# Side chains at the interface of a nanobody and a bacterial acetyltransferase-related protein

The target was a bacterial acetyltransferase-related protein, or possibly one domain of it.

Target sequence: MDRIILEIDANIALKQYIISDSEAIFKLIDNDRSHLSQHGDTTAQKYPTLESVRNSIVNPENTSRLRFGIWDRDVFVGTINITPNEDTLENPIAEVGYFLGEDYQGKGYIGKSLERLIQYAFSELNIQMVYATVARGNNRSANVFIRAGFRENNIPDDQRGFYLERN

Starting nanobody (VHH) sequence: QVQLVESGGGLVQAGGSLRLSCVVSGSTLDGNLLGWYRQAPGKQRELVAAIFLGDKLKYVDSVKGRFTISKDNAKKTVYLQMNSLKPEDTADYFCNLKEIFSGNEQVWGQGTQVTVSS

Computed backbone of the complex, before any changes:
Amino acid sequence: MDRIILEIDANIALKQYIISDSEAIFKLIDNDRSHLSQHGDTTAQKYPTLESVRNSIVNPENTSRLRFGIWDRDVFVGTINITPNEDTLENPIAEVGYFLGEDYQGKGYIGKSLERLIQYAFSELNIQMVYATVARGNNRSANVFIRAGFRENNIPDDQRGFYLERN
Amino acid sequence: QVQLVESGGGLVQAGGSLRLSCVVSGSTLDGNLLGWYRQAPGKQRELVAAIFLGDKLKYVDSVKGRFTISKDNAKKTVYLQMNSLKPEDTADYFCNLKEIFSGNEQVWGQGTQVTVSS
């Protein structure tokens, strides 16, 4: 199956993970472990070595999950992913998640990437609703989803729930 | 612990009506996906109707115009009003609650049997 590439503009694209990306992915994670762990995110613990990154691409735990590198030209700045929930509902839903390198915060990468990924999910994957869970103290991520038009759903945990329905 | 208890099933003549109820304890209705599923003998469980976030309603084509899903938040109860029943609607009907923001956990009721005689 060919690598999925979702163009955003002349410089920025979402590119599905392939094995040759492993060093760029690991370098970003390894350089930013403290930043990535701030709100209970387990990405840093999940990928302690380059080989763990490679193995996750070759032997993914969830084959329905699509993982995209966010590339600004040849620079890997972060990841955005979508995990379809393919249960018995005819109108499938999907969870979205992302991480962005610390040096690339506040430059619009995630907002643009999220918009493009949602377009792909609704038009190509027939997803009816996308959702995300954000740690209560993670206002930067909450604002990303609010600006993207997600509605907030009250949940009783120390989490905030966001969702966006297909029109 | 979240529990779902269905009731309201029974035997009914074709063309008749039944109202199923599903009482939810240990969770809320808002913020969760709510659904009715059915399973006929020897077949896989299939979706019948659902309430999505924002109270968006979904129905499988075979029941559109005949079945209505609704909820009452004060009573923590999900309903399925089934009108113009057909023999092919005969099945065990199961209530489902999905906590998508809590790891996508599903909870099922034990089911209530609906039998539609011709």
């Amino acid at each position: 199956m060919d690598r999925i590439i979702l163009e955003i503009d002349a410089n920025i694209a979402l590119k599905q993970y392939i094995i040759s990306d492993s060093e760029a992915i690991f370098k970003l994670i390894d350089n930013d472990r403290s930043h990535l762990s701030q709100h209970g995110d387990t990405t840093a613990q999940k990928y302690p070595t380059l080989e763990s990154v490679r193995n996750s691409i070759v032997n993914p735990e969830n084959t329905s999950r699509l993982r995209f590198g966010i590339w600004d030209r040849d620079v890997f700045v972060g990841t955005i992913n979508i995990t379809p929930n393919e249960d018995t509902l005819e109108n499938p839903i999907a969870e979205v998640g992302y991480f962005l390198g610390e040096d690339y915060q506040g430059k619009g990468y995630i907002g643009k990437s999220l918009e493009r990924l949602i377009q792909y999910a609704f038009s190509e994957l027939n997803i009816q609703m996308v959702y995300a869970t954000v740690a209560r103290g993670n206002n930067r991520s909450a604002n990303v989803f609010i600006r993207a038009g997600f509605r907030e759903n009250n949940i009783p945990d120390d989490q905030r729930g966001f969702y966006l329905e297909r029109n | 612990q979240v529990q779902l208890v269905e009731s309201g099933g029974g035997l009914v003549q074709a063309g008749g009506s039944l109202r199923l109820s599903c009482v939810v304890s240990g969770s809320t209705l808002d913020g969760n996906l709510l659904g009715w599923y059915r399973q006929a003998p020897g077949k896989q469980r299939e979706l019948v109707a659902a309430i999505f976030l924002g109270d968006k309603l979904k129905y499988v084509d075979s029941v559109k115009g005949r079945f209505t899903i609704s909820k009452d938040n004060a009573k923590k109860t999900v309903y399925l009003q089934m009108n113009s029943l057909k023999p092919e609607d005969t099945a065990d009907y199961f209530c489902n609650l999905k906590e998508i923001f809590s790891g996508n956990e599903q909870v099922w009721g034990q089911g209530t049997q609906v039998t539609v005689s011709s």

Numbering is sequential along each chain and follows no antibody scheme. The site on the target combined strands, carrying M129, Y131 to T133, G161 to Y163 and E165, with largely polar loops around N85 to I93 and N153 to D157.

All structures and effects on binding were computed, and none was measured. Each round made several substitutions together in the working design, the best one so far, and they were carried forward only if the variant was predicted to bind better.

## CDR2 and CDR3 against the strands

Round 1 combined L33→P in CDR1 with L53→V and K56→L in CDR2. L33 had grazed target I93, L53 had rested on target M129 and Y163, and K56 had lain against target E165. Predicted affinity decreased sharply, and the variant could not be placed reliably. Valine may have shortened a hydrophobic contact, leucine removed a positive charge beside an acid, and proline may have strained the backbone.

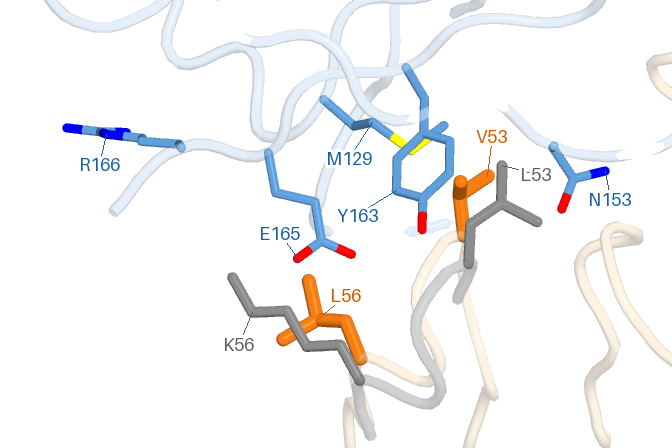
L53→V and K56→L are overlaid on the earlier pose near target M129, Y163 and E165, with old side chains gray, new ones orange and target residues blue. These views use one predicted model apiece and draw its polar contacts as dashes; some don't hold up in repeat predictions, and the text doesn't count them.

Round 2 made F52→Y in CDR2 and I100→P and F101→L in CDR3. F52 had contacted target L89, N91 and I93, and I100 target I93 and Y131. F101 had nestled among target Y131, N153, I155, G161 and F162. The set was predicted to be very damaging, leaving no dependable pose. Leucine probably covered less of that pocket than a ring, and proline may have distorted the loop.

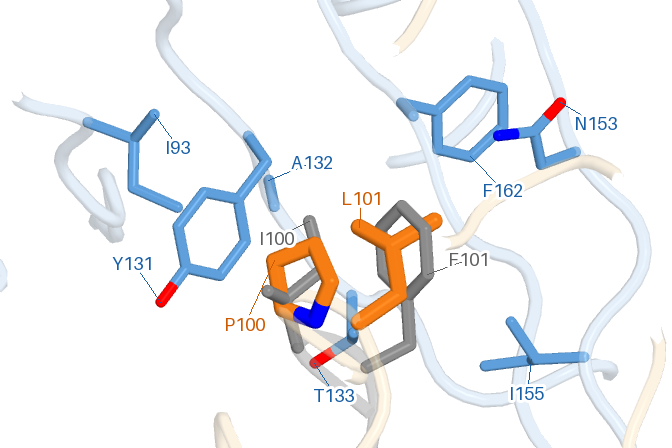
F101→L and I100→P are shown with target I93, Y131, I155 and F162.

In round 3, K56→Y and K98→Y replaced the lysine beside target E165 and a CDR3 lysine that had skimmed target N85 and D87. The variant was predicted to bind worse, and its placement was uncertain. Both lysines had been near acidic residues, so the loss of complementary charge was a plausible cause.

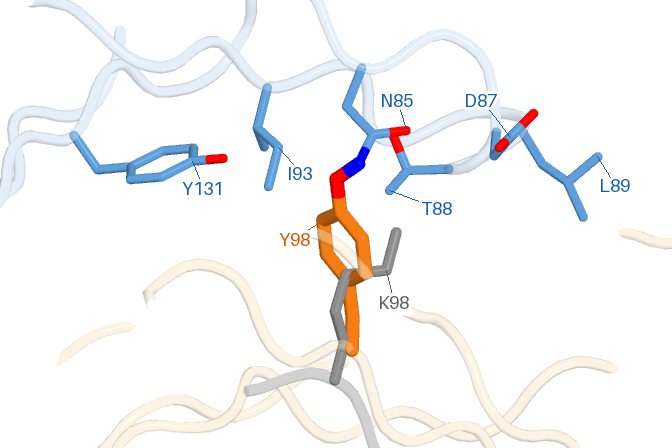
K98→Y is shown near target N85, D87 and T88.

Round 4 joined A50→N and G54→F in CDR2 with F101→H. A50 had lightly touched target L89, G54 had brushed target R151 and Y163, and F101 had occupied the pocket by target Y131. A large predicted loss followed, with no trustworthy model of the complex. Histidine is smaller and more polar than phenylalanine and may have suited the pocket poorly, though crowding at binder position 54 was also possible.

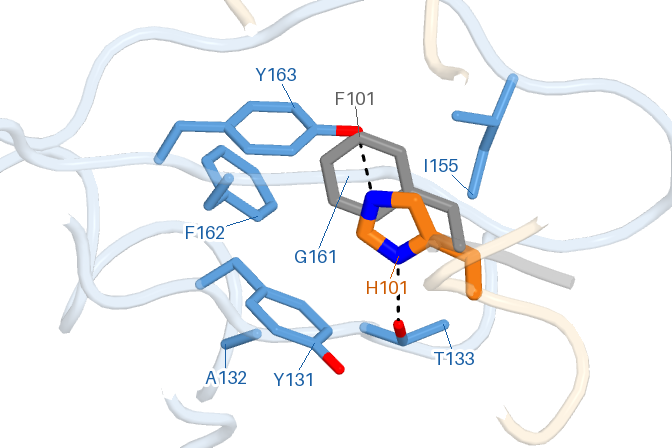
F101→H is shown among target Y131, I155, G161 and F162.

Round 5 made I100→V and E105→P, both in CDR3. I100 had leaned on target I93 and Y131, while E105 had no lasting contact. Predicted affinity increased, and the variant became the working design.

V100 kept those partners and added target M129, and P105 grazed target D87. Elsewhere, the backbone of binder G31 gained a hydrogen bond to target N153, while binder N104 lost its bond to target N85. Valine may have fitted more closely, or proline may have helped by stiffening the loop and removing an acid near target D87.

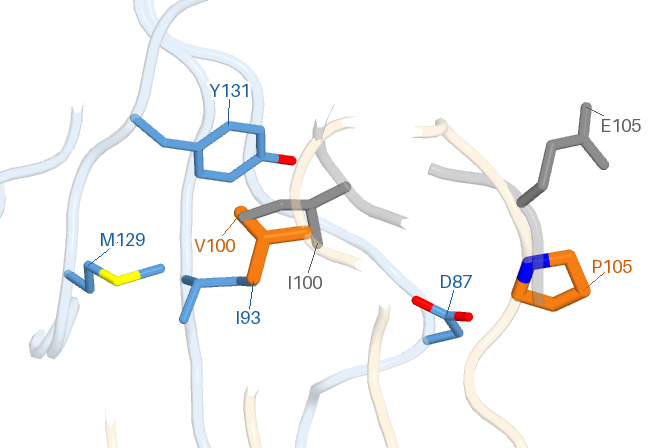
I100→V and E105→P are shown with target D87, I93, M129 and Y131.

Round 6 tested L33→W and G54→P. By then L33 sat against target I93, and the G54 backbone formed hydrogen bonds with target Y163 and E165. The pair was predicted to diminish binding greatly, and no clear pose emerged. Proline lacks a backbone amide hydrogen and cannot adopt many of glycine's conformations, so it may have broken that pairing. Tryptophan may also have been too large.

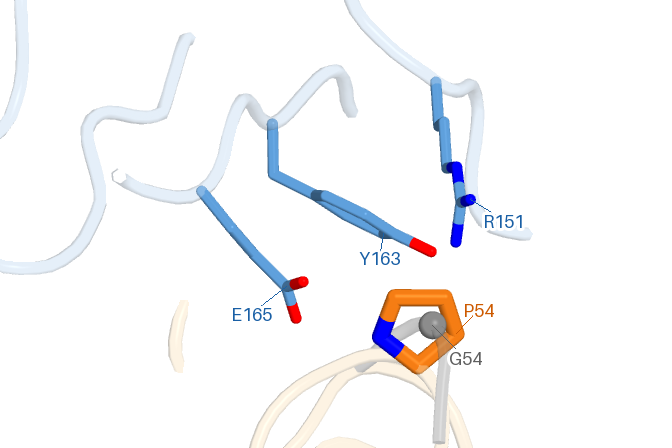
G54→P is shown beside target R151, Y163 and E165.

## The pocket and the flanking loops

Round 7 brought together D30→E in CDR1, A50→E and F101→Y. D30 had made no stable contact, A50 had just reached target N91, and F101 had filled the pocket between the target's strands and its I155. The combination was predicted to be advantageous, and all three were carried forward.

E30 hydrogen-bonded to the backbone of target N154, and E50 to target N91. Y101 retained most of the ring's contacts and added a hydrogen bond to target N153, although binder G31 lost its own bond there and binder K98 lost a salt bridge to target D87. Each new side chain seemed to extend a polar group to a partner previously out of reach, but their contributions could not be separated.

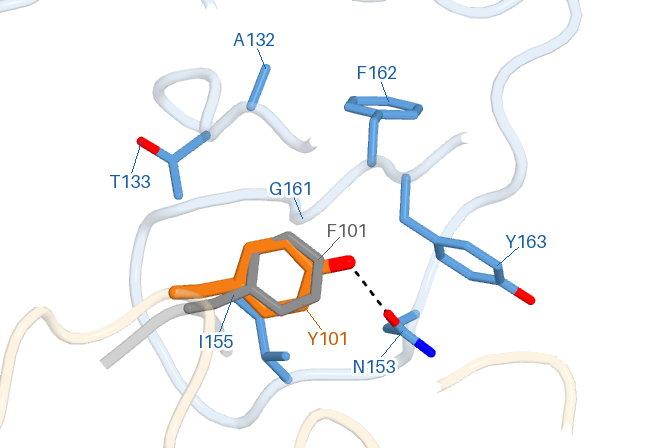
F101→Y is shown among target T133, N153, I155 and F162.

Round 8 introduced E50→S, F52→Q and K98→S. E50 had bonded to target N91, F52 had spread across target N91, I93, Q128, M129 and E165, and K98 had lain along target D87 and T88. The variant was predicted to bind far worse and had no reliable placement. The serines were probably too short to reach the loop, and glutamine a poor replacement for a broad aromatic face.

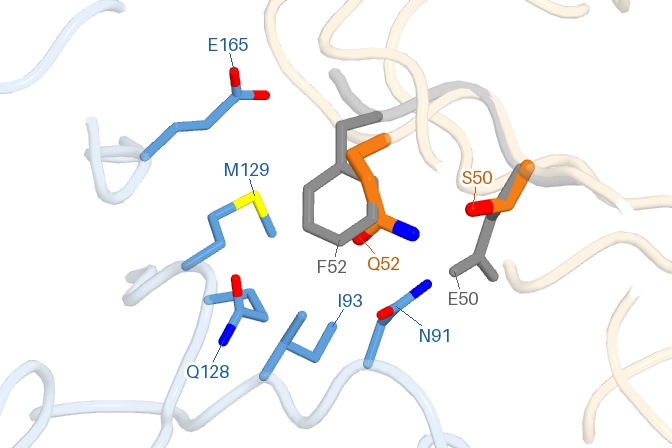
F52→Q and E50→S are overlaid on the earlier pose near target N91, I93, Q128 and M129.

Round 9 paired L53→S with K98→N. L53 had covered target M129 and Y163 while its backbone bonded to target E165, and K98 had contacted target D87 and T88. The result was a predicted loss. S53 only skimmed target N153 and Y163, N98 hydrogen-bonded to target N85, and binder F52 lost contact with target N91 and I93. New polar contacts, including a salt bridge from binder D55 to target R151, apparently did not repay the lost packing.

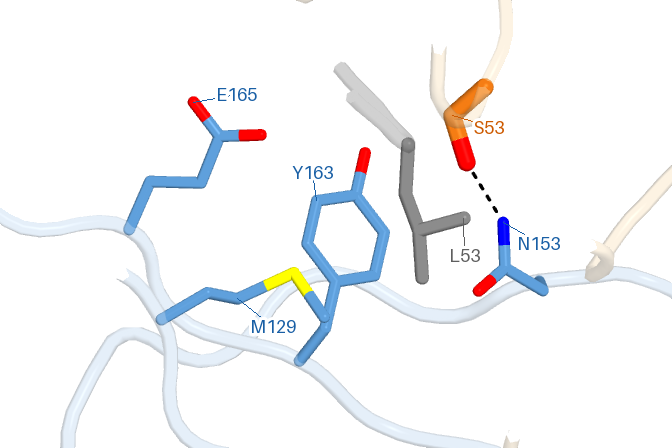
L53→S is shown with target M129, N153, Y163 and E165.

Round 10 made L57→T in CDR2 and S102→R in CDR3, where neither old residue had touched the target consistently. The substitutions were predicted to boost binding, and both entered the working design.

R102 formed a salt bridge with target D157, while T57 still had no regular partner. CDR2 contacts also shifted, with the backbone of binder L53 bonding to target N153 in place of E165. Arginine's long reach to an acidic loop residue was the likelier explanation, although an indirect effect of threonine could not be excluded.

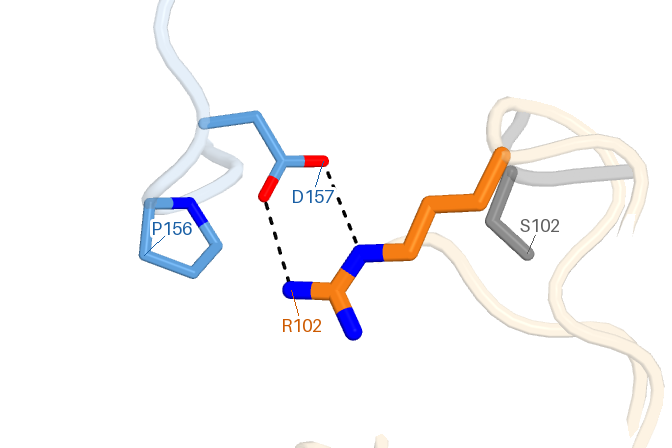
S102→R is shown beside target P156 and D157.

In round 11, V100→I restored the starting residue and P105→V replaced the proline. V100 had rested on target I93 and Y131, and P105 had brushed target D87. Predicted affinity decreased. I100 met the same partners as valine, and V105 had no persistent contact, so the contacts did little to explain the result. It agreed with round 5 in favoring valine with proline, again without showing which mattered.

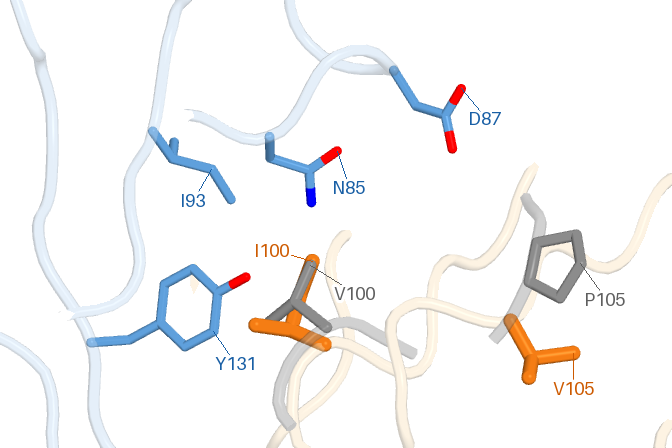
V100→I and P105→V are shown with target N85, D87, I93 and Y131.

## CDR1 and the polar rim

Round 12 tried E30→H and, in CDR3, Q106→D. E30 had bonded to the backbone of target N154, and Q106 to target D87 through both backbone and side chain. The pair was predicted to be highly damaging, and the complex could not be modelled with confidence. Aspartate would have put a negative charge next to target D87, and histidine may have failed to reproduce glutamate's hydrogen bond.

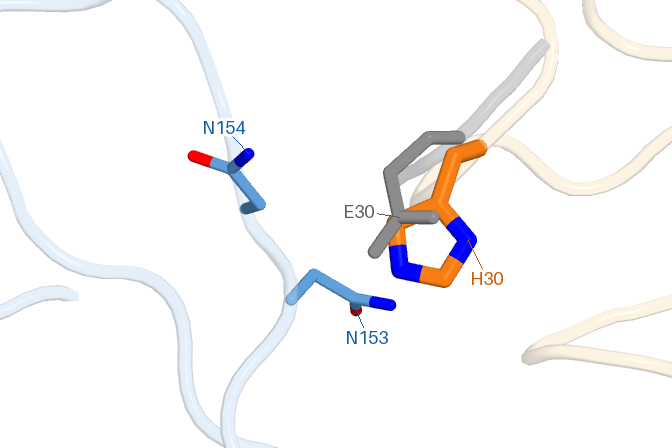
E30→H is overlaid on the earlier pose beside target N153 and N154.

Round 13 combined E30→R with K58→Y in CDR2. E30 had engaged target N154, and K58 had hydrogen-bonded to target Q128. Predicted affinity decreased steeply. R30 made only glancing contact with target N154 and I155, and Y58 lay against target N91 without the bond to Q128. Arginine's side chain cannot accept a hydrogen bond from a backbone amide as glutamate's can, which may explain part of the loss.

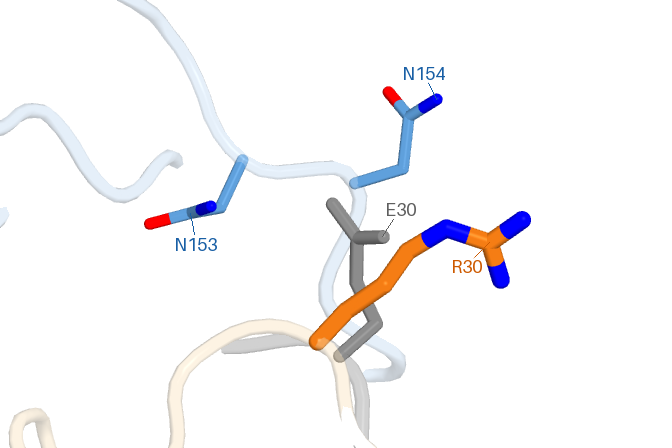
E30→R is shown beside target N153 and N154.

## The strand edge and its neighbors

Round 14 made G54→H, K98→Y and P105→K. The G54 backbone had bonded to target E165, K98 had lain along target D87 and T88, and P105 had grazed target D87. This variant was predicted to bind much worse. H54 contacted target R151 and Y163, Y98 lay on target N85 and I93, and K105 found no stable partner. Binder F52 lost contact with target Q128 and M129, suggesting that the new rings were accommodated at the expense of existing packing.

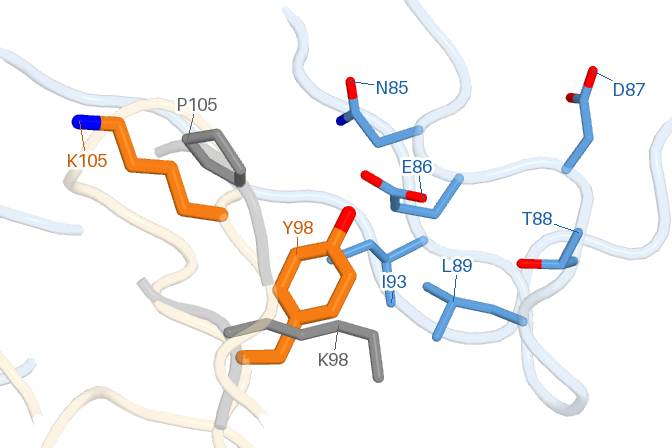
K98→Y and P105→K are shown with target N85, D87, T88 and I93.

Round 15 tested L53→V, G54→S and R102→M. L53 had covered target M129 and Y163, G54 had bonded to target E165, and R102 had paired with target D157. The predicted loss was large. V53 kept leucine's packing partners and S54 added a side-chain bond to target E165, but M102 hardly reached target D157 and binder E30 lost its hold on target N154. Those missing loop contacts plausibly outweighed anything gained on the strand.

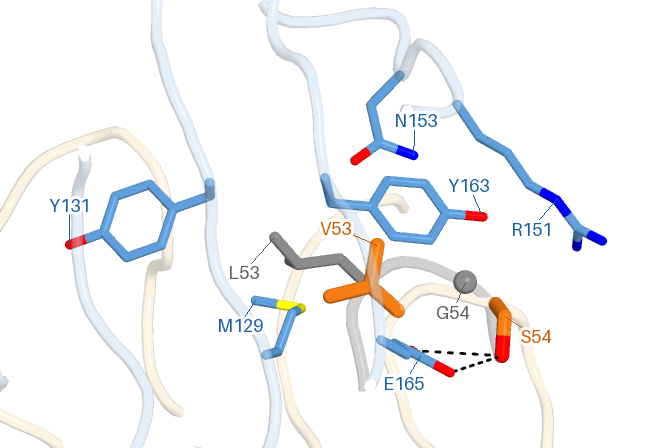
L53→V and G54→S are shown with target M129, Y163 and E165.

Round 16 combined G31→N in CDR1 with K58→T and Y101→W. G31 had skimmed target N153 and I155, K58 had bonded to target Q128, and Y101 had filled the pocket while bonding to target N153. Together they were predicted to diminish binding.

N31 hydrogen-bonded to target N153 and the backbone of N154, and T58 to target N91. W101 stayed in the pocket without tyrosine's hydrogen bond, and binder E30 lost contact with target N154. The new bonds seemed to displace existing ones instead of adding to them.

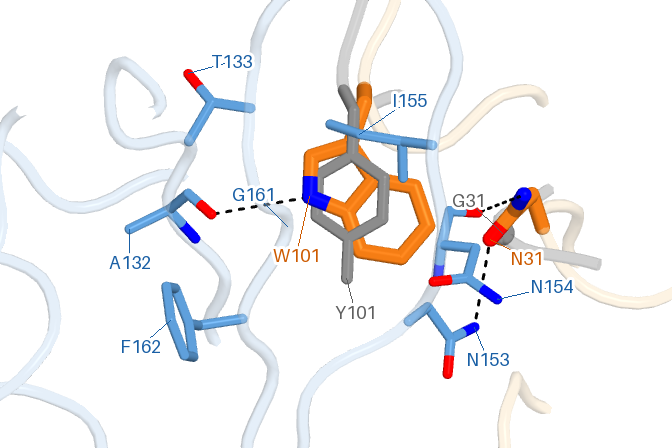
Y101→W and G31→N are shown with target T133, N153, N154 and I155.

Round 17 introduced G31→L and K56→R. G31 had lain just within reach of target N153 and I155, while K56 had rested on target E165 and bonded to the backbone of target R166. Predicted affinity decreased greatly, and no convincing pose remained. Because arginine preserved the charge, crowding by leucine was a reasonable suspect, though arginine's different shape could also have mattered.

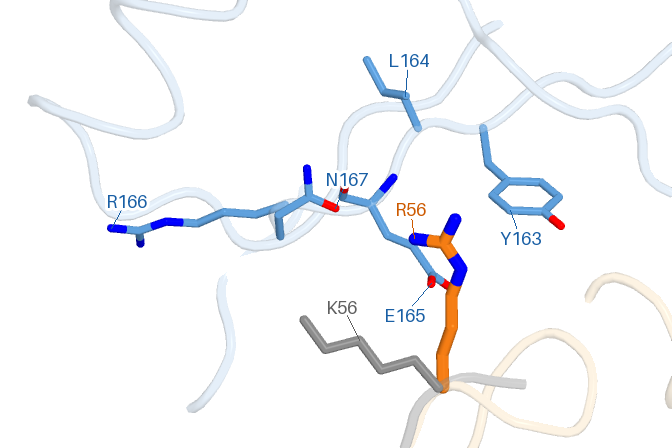
K56→R is overlaid on the earlier pose near target E165, R166 and N167.

Round 18 made G31→W, G54→W and V100→Q. G31 had brushed target N153 and I155, G54 had bonded to target E165, and V100 had sat against target I93 and Y131. The set was predicted to be severely damaging, with the binder's position unresolved. The tryptophans probably lacked room, and glutamine would have brought a polar amide onto a hydrophobic patch.

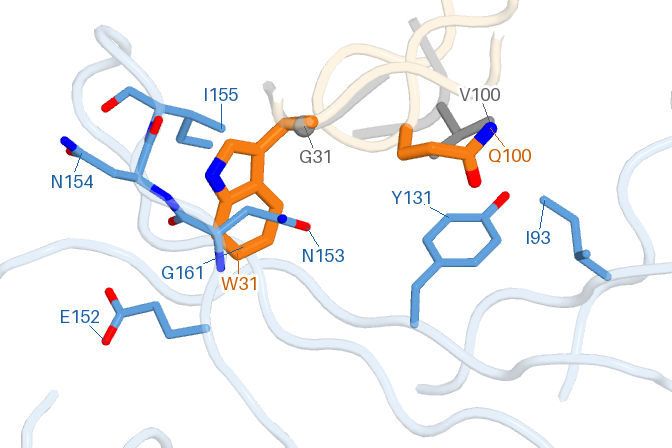
G31→W and V100→Q are overlaid on the earlier pose near target I93, Y131, N153 and I155.

## The whole interface

The best design was the one from round 10, carrying D30→E, A50→E, L57→T, I100→V, F101→Y, S102→R and E105→P. It was predicted to bind far better than the starting nanobody, and its interface was modelled with confidence.

Final sequence: QVQLVESGGGLVQAGGSLRLSCVVSGSTLEGNLLGWYRQAPGKQRELVAEIFLGDKTKYVDSVKGRFTISKDNAKKTVYLQMNSLKPEDTADYFCNLKEVYRGNPQVWGQGTQVTVSS

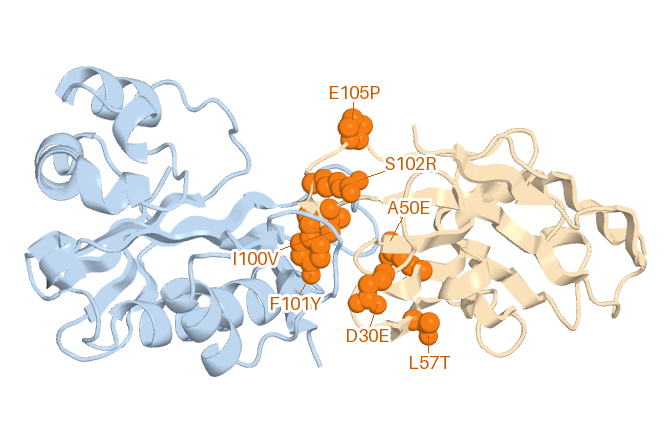
The final complex is shown with the target pale blue, the binder pale orange and the side chains that differ from the start as orange spheres.

Since substitutions always came in groups, preferences at single positions remain inferences. At the center, the predictions favored hydrophobic binder residues: F52 on target N91, Q128 and M129, L53 on target M129 and Y163, and a compact V100 on target I93 and Y131. Binder Y101 supplied both a ring for the pocket and a hydroxyl for target N153.

Around that center, they favored long polar side chains. Binder E30 and E50 reached target N154 and N91, and binder K58 and Q106 bonded to target Q128 and D87. Positive charges at binder positions 56, 98 and 102 faced target E165, D87 and D157, respectively.

The predictions disfavored variants that enlarged binder G31 or G54, shortened L53, removed the ring at position 52 or 101, or gave up the charges at the rim. They generally favored new polar contacts only when the central packing and the key loop contacts were preserved.